# Nanobody mutations against an HTH cro/C1-type protein

The target is an HTH cro/C1-type domain-containing protein from the Terrabacteria group: MTNILQNEYRPDYVSAPGETLLETLNAMGMSQAELAKRMERPIKTINEIIQGKATITAETALQLERVLRIPASFWLKREQRYRESLAR

The binder starts as this nanobody, numbered sequentially along its chain: EVQLQASGGGLVQAGGSLRLSCAASGRTSSTFIMAWFRQAPGKEREFVTAIIVVAGYTSYTDSVKGRFTISRDNAKNTVYLEMNSLKPEDTAVYYCATLNSFDMFAASRPESYNYWGQGTQVTVSS

Predicted complex (target, then binder):
């Protein structure tokens, strides 16, 4: 497939979960500091997740679900796919 | 304030495919979830699928998993529902709706939604 799929088809790009988290916070008008406060986590941890320096653990995914109301399974699946893409 | 125009319905034989469109206009800056519901005659409106537009998270009712796909074109403020392997029980008026929150746990409840389109008829003959 060299025509439309190469030119218009997005390749197997896997966005980092931190990119999605930052976009979500911006759409909600919530600061990273406020997210950290609601999750009862250090702001450094939130910053590292957003920058892709820290993984999203099950505990973090459940805290994101509680605060943002986006299921933990979304965050964990996005993290898994991202880490797999890095291993190549 | 938000107007929703659903289109793409029609008559199709079992096993066939249709693609529905839902175009949003007006004040769409707070539209965080877009969803499709359907209502067969004499039945209550039921959840089909939803997408969190910024995050791309999707959820589907079990009876359509693997057959229906929701997607979004951000440039057109439009979501699509690609329906494959259609069955007579998929016959219904399909409605699109928008929700001003990110709460996917509320996304299956029609009463949570802020704005509704007029719907488009899908008829699947055996």
């Amino acid at each position: 497939m060299t025509n439309i799929l190469q030119n218009e088809y997005r390749p197997d790009y896997v966005s980092a979960p931190g990119e999605t988290l930052l976009e979500t916070l911006n759409a909600m008008g919530m600061s990273q500091a406020e997210l950290a406060k609601r999750m009862e986590r250090p702001i450094k941890t939130i910053n590292e997740i957003i920058q892709g320096k820290a993984t999203i653990t099950a505990e973090t995914a459940l805290q994101l679900e509680r605060v943002l109301r986006i299921p933990a399974s979304f965050w964990l699946k996005r993290e898994q796919r991202y880490r797999e893409s890095l291993a190549r | 304030e938000v107007q929703l125009q659903a289109s793409g319905g029609g008559l199709v034989q079992a096993g066939g495919s249709l693609r529905l469109s839902c175009a949003a206009s007006g004040r769409t800056s707070s539209t965080f979830i877009m969803a499709w519901f359907r209502q067969a005659p004499g039945k209550e409106r039921e959840f089909v699928t939803a997408i969190i537009v910024v995050a791309g998270y999707t959820s589907y009712t079990d009876s359509v998993k693997g057959r229906f796909t929701i997607s979004r074109d951000n440039a057109k403020n439009t979501v699509y529902l690609e329906m494959n392997s259609l069955k007579p029980e998929d016959t219904a008026v399909y409605y699109c709706a928008t929700l001003n929150s990110f709460d996917m746990f509320a996304a299956s409840r029609p009463e949570s939604y802020n704005y509704w389109g007029q719907g488009t008829q899908v008829t699947v003959s055996s």

All structures and binding outcomes here are computed predictions, not measurements.

## The binder's loops around target R69 and P71

In the starting design, our baseline, binder V54 in CDR2 touches target E23, while F105 in CDR3 rests against target E65, R69 and P71. Is V54L/F105L a predicted upgrade or downgrade?

A downgrade, with no reliable bound structure. Leucine lengthens one side chain and removes a flat ring from the other, and either change could spoil the fit.

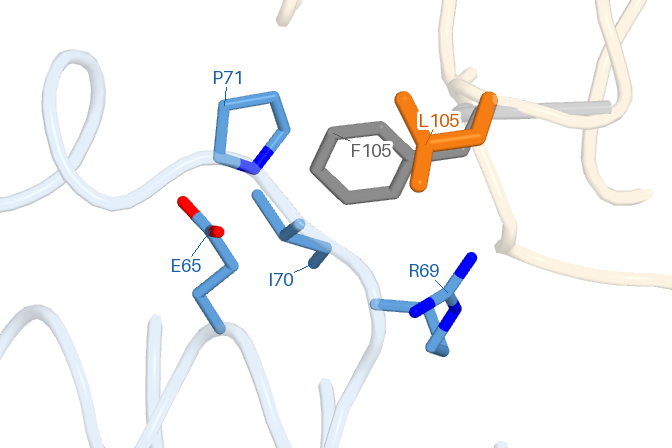
F105L overlaid on the baseline pose near E65, R69, I70 and P71, with the old side chain gray, the new one orange and target residues blue. In every panel, a dashed line is a polar contact in that particular model; the description keeps to bonds found in a majority of the models.

Binder D103 forms a salt bridge with target R69, which F105 also touches. Is D103W/F105D predicted to be the better binder?

No, it is predicted to be worse, and its placement is uncertain. Moving the negative charge to 105 may bring it too near target E65, while also sacrificing the original salt bridge and ring.

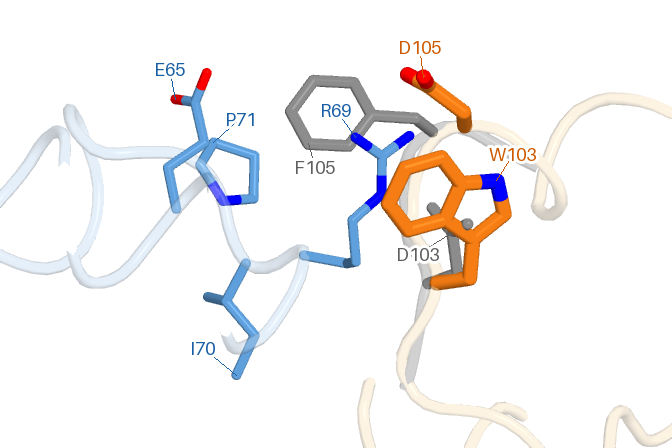
D103W/F105D overlaid on the baseline pose near target E65, R69, I70 and P71.

Does F105L alone, replacing the ring that lies against target E65, R69 and P71, make the modelled association less stable?

Yes, and no dependable pose emerges. Leucine is still hydrophobic, so this patch probably needs the size or flat shape of phenylalanine as well.

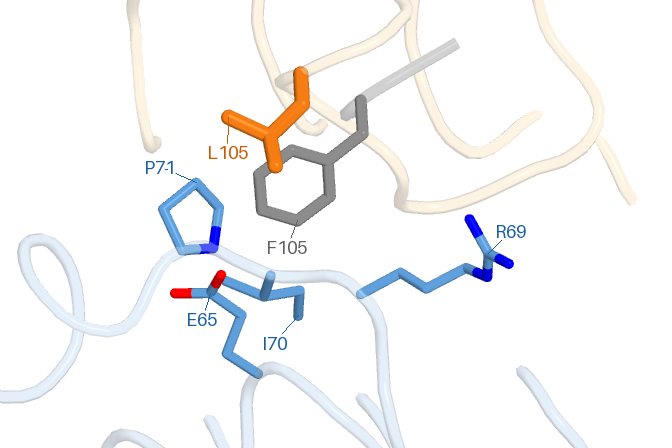
F105L beside target E65, R69, I70 and P71.

Binder M104 touches target P71 and makes a backbone-to-backbone hydrogen bond with R69. If your budget covers only designs predicted to improve binding, does M104V qualify?

It doesn't; predicted binding falls, and the pose is unresolved. Valine is shorter and branches next to the backbone, so it may miss P71 or disfavor the loop shape behind that hydrogen bond.

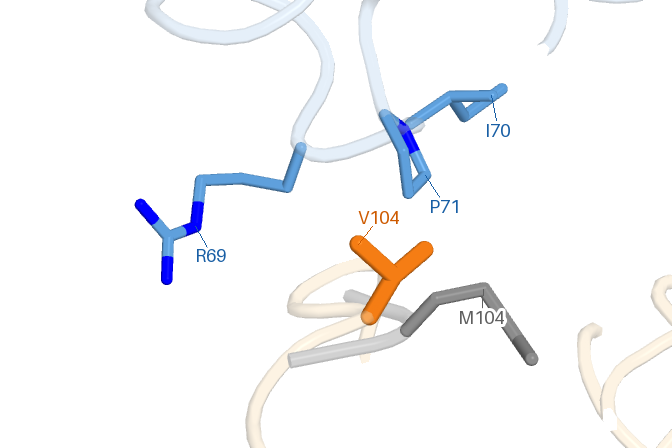
M104V overlaid on the baseline pose near target R69, I70 and P71.

Binder Y57 in CDR2 lies against target P71 and F74, and D103 pairs with R69. Can Y57F/D103E out-bind the baseline in the prediction?

No, it falls short, without a trustworthy pose. The ring and charge both survive, so the missing hydroxyl or the longer acid may matter, but their effects cannot be separated.

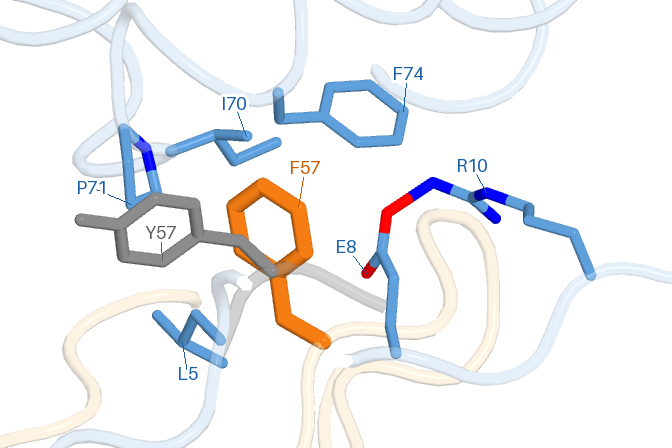
Y57F among target L5, E8, R10, I70, P71 and F74.

## The surface around target F74

Binder A55 in CDR2 touches target F74 and hydrogen-bonds through its backbone to R78. A106 in CDR3 has no lasting target contact. Is A55I/A106T a predicted upgrade or downgrade?

An upgrade, and it becomes the baseline. I55 keeps both interactions and also reaches target T20 and I70, while T106 makes no consistent contact. Fuller hydrophobic packing at 55 is the likely explanation, though neither mutation is tested alone.

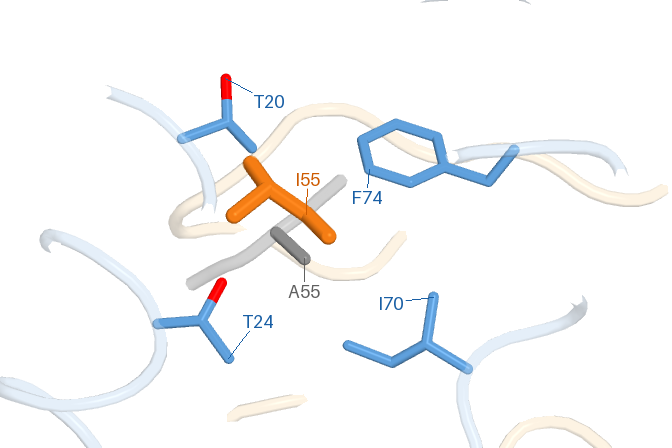
A55I beside target T20, T24, I70 and F74.

Binder F32 in CDR1 rests on target A27, and Y57 covers P71 and F74. Is F32E/Y57M predicted to bind better?

No, far worse, and the binder cannot be placed reliably. A charge facing alanine's methyl group could be costly, as could losing the ring against P71 and F74.

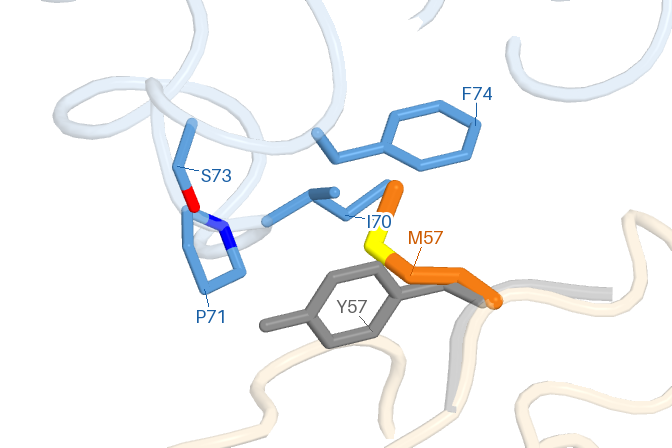
Y57M overlaid on the baseline pose near target I70, P71, S73 and F74.

## The target helix carrying A27

Binder F32 touches target A27, and F102 in CDR3 spans T24, A27 and M28. Does F32H/F102M make the modelled association less stable?

No, it becomes more stable, and this design is the new baseline. The pose shifts, with H32 still on A27 and M102 on A27 and M28. A smaller ring and a flexible chain may settle more comfortably against the helix, but neither can be credited alone.

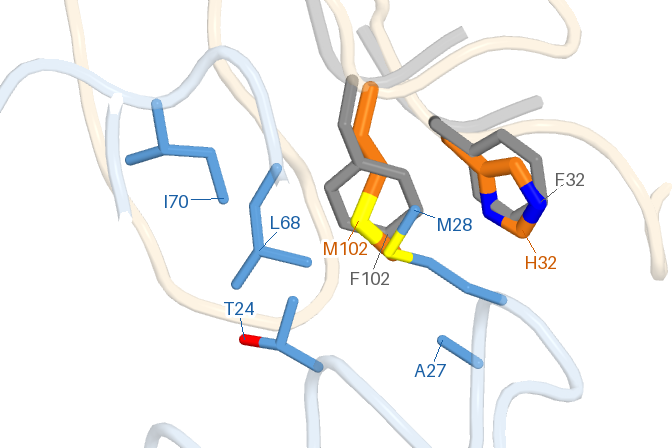
F32H/F102M beside target T24, A27, M28, L68 and I70.

Binder H32 now sits against target A27. Does H32N earn a place in a budget reserved for predicted improvements?

It doesn't; predicted binding drops. N32 has no persistent target contact, and M102 loses its contact with A27 too. A ring at 32 seems to help seat both residues on the helix.

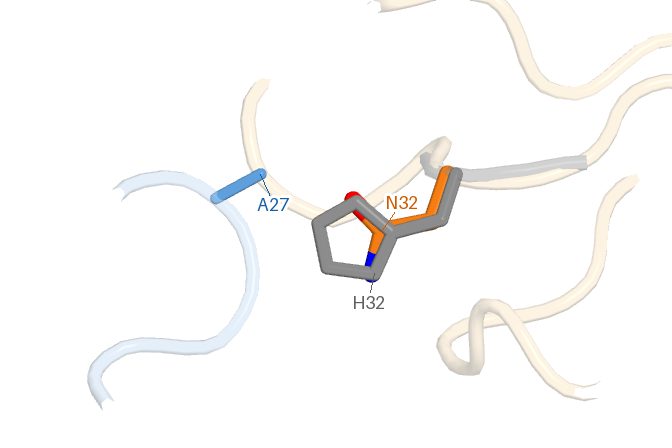
H32N beside target A27.

In the current pose, binder V54 contacts target A27, and D103 still bridges to R69. Can V54I/D103N be expected to out-bind the baseline?

No, it falls far short. I54 only grazes E23 and A27, N103 touches R69 without a salt bridge, and both H32 and M102 lose A27. Poorer seating on the helix and the lost charge could each contribute.

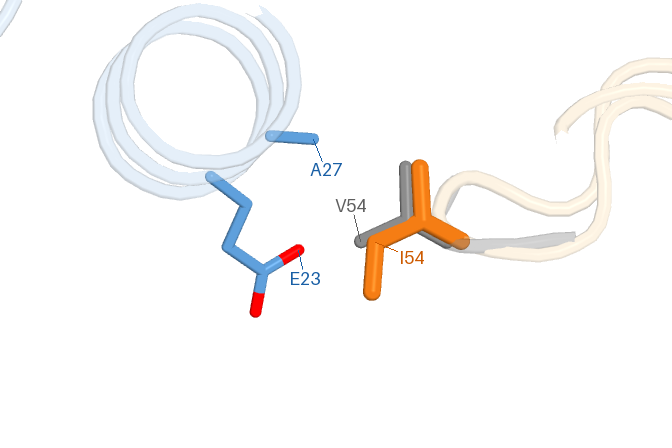
V54I beside target E23 and A27.

## The target loop at R69 and I70

D103N by itself changes the binder residue that forms the salt bridge with target R69. Is it a predicted upgrade or downgrade?

A large downgrade. N103 still touches R69, but the salt bridge is gone. Asparagine is nearly the same shape as aspartate, so the negative charge is very likely what counts. This mutation could account for the previous result without any harm from V54I.

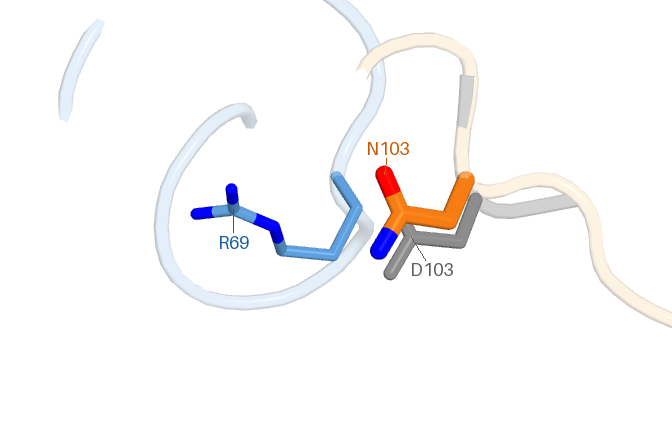
D103N beside target R69.

Binder I52 in CDR2 touches target I70, and F105 lies across E65, R69 and P71. Is I52W/F105G predicted to be the better binder?

No, it is predicted to be much worse, with no credible pose. Glycine removes the whole packing surface at 105, and tryptophan may crowd the space by I70.

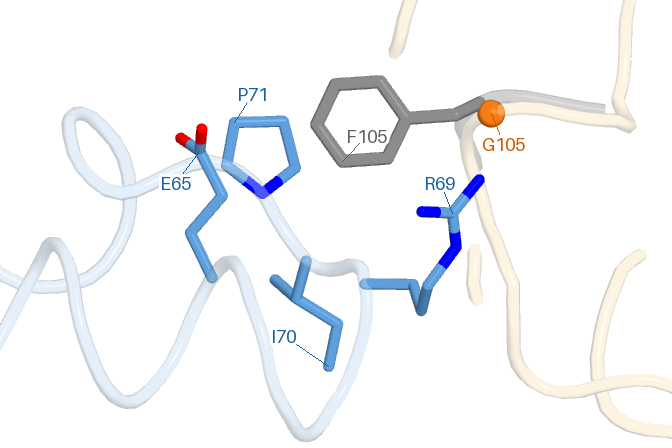
F105G overlaid on the baseline pose near target E65, R69, I70 and P71.

Binder D103 pairs with target R69, and F105 presses on E65, R69 and P71. Does D103R/F105I make the modelled association less stable?

Yes, much less stable, and the binding position is uncertain. Arginine would face another positive charge at R69, and isoleucine, like leucine, probably cannot stand in for the ring.

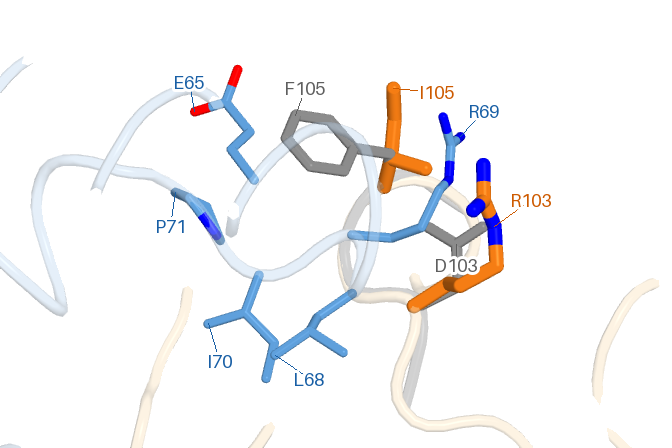
D103R/F105I overlaid on the baseline pose near target E65, L68, R69, I70 and P71.

Binder M102 contacts target A27 and M28, while F105 meets E65, R69 and P71. Would M102E/F105Y make a shortlist of predicted improvements?

It wouldn't; predicted binding falls sharply, leaving no reliable pose. Glutamate brings a charge to a nonpolar patch, a plausible cause. Tyrosine's extra hydroxyl may also fit poorly, but it is not tested separately.

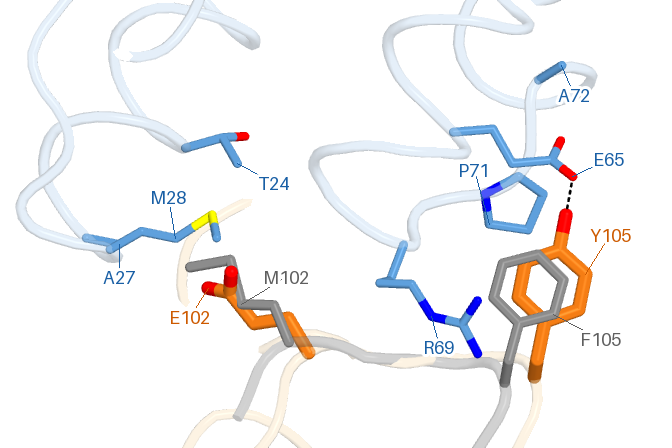
M102E/F105Y beside target T24, A27, M28, E65, R69, P71 and A72.

Binder I52 rests against target I70. Can I52N out-bind the baseline in the prediction?

Yes, it can, and it becomes the baseline. N52 has no sustained target contact, but binder F105 now reaches I70. Removing isoleucine may let the ring settle closer, so giving up one contact can benefit another.

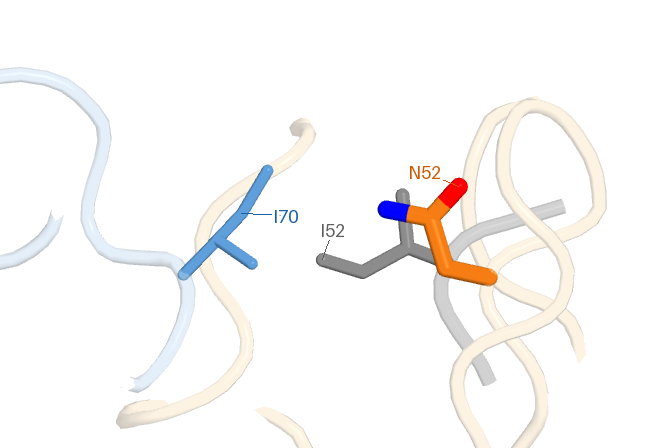
I52N beside target I70.

D103Y puts tyrosine in place of the binder's salt-bridge partner for target R69. Is it a predicted upgrade or downgrade?

A large downgrade, with no convincing pose. Aromatic rings can stack on arginine, but here that apparently cannot replace a compact negative charge.

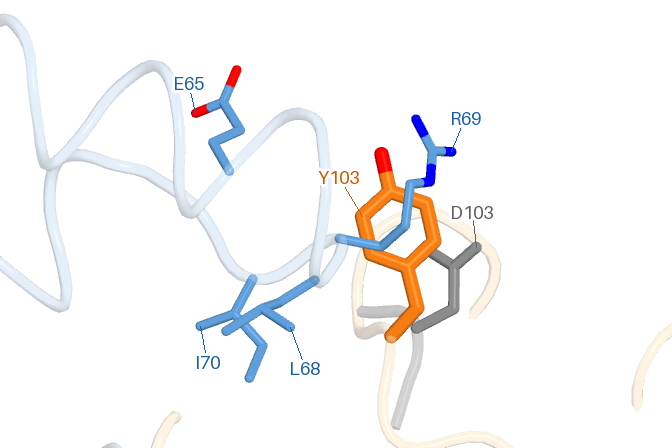
D103Y overlaid on the baseline pose near target E65, L68, R69 and I70.

## The whole interface

The best design carries F32H/I52N/A55I/F102M/A106T. It is predicted to bind far better than the starting nanobody, and its interface is modelled with confidence.

Its sequence is: EVQLQASGGGLVQAGGSLRLSCAASGRTSSTHIMAWFRQAPGKEREFVTAINVVIGYTSYTDSVKGRFTISRDNAKNTVYLEMNSLKPEDTAVYYCATLNSMDMFTASRPESYNYWGQGTQVTVSS

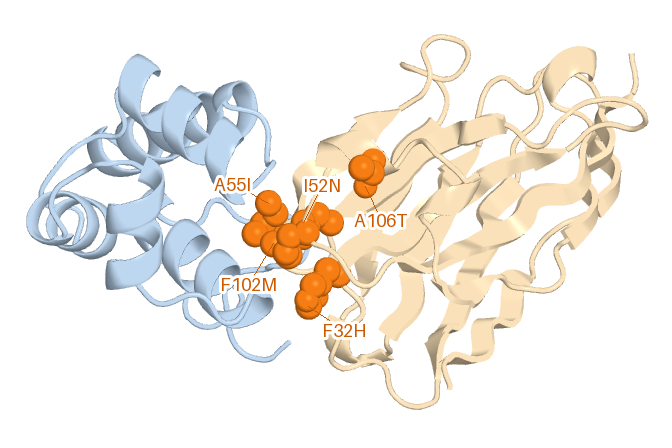
The final complex, with the target pale blue, the binder pale orange and side chains that differ from the start as orange spheres.

What does this target want from a binder? At its R69–P71 loop, the predictions favor aspartate at binder 103 for the salt bridge to R69, methionine at 104 against P71 with its backbone bonded to R69, and phenylalanine at 105 across E65, R69, I70 and P71. Asparagine is preferred to isoleucine at 52, perhaps because it leaves that ring room.

Around target F74, they favor hydrophobic packing from binder I55, whose backbone also bonds to R78, and from Y57. Along the target helix, binder V54 touches E23 and A27, M102 covers T24, A27 and M28, and H32 both contacts A27 and hydrogen-bonds to its backbone. Support for Y57, I55, V54 and M102 comes only from paired mutations.

The predictions argue most directly against removing the charge at binder 103, putting leucine at 105, valine at 104 or asparagine at 32. Acidic residues facing target A27 and M28 and a bulky residue at binder 52 also look unfavorable, though each appears only alongside another mutation.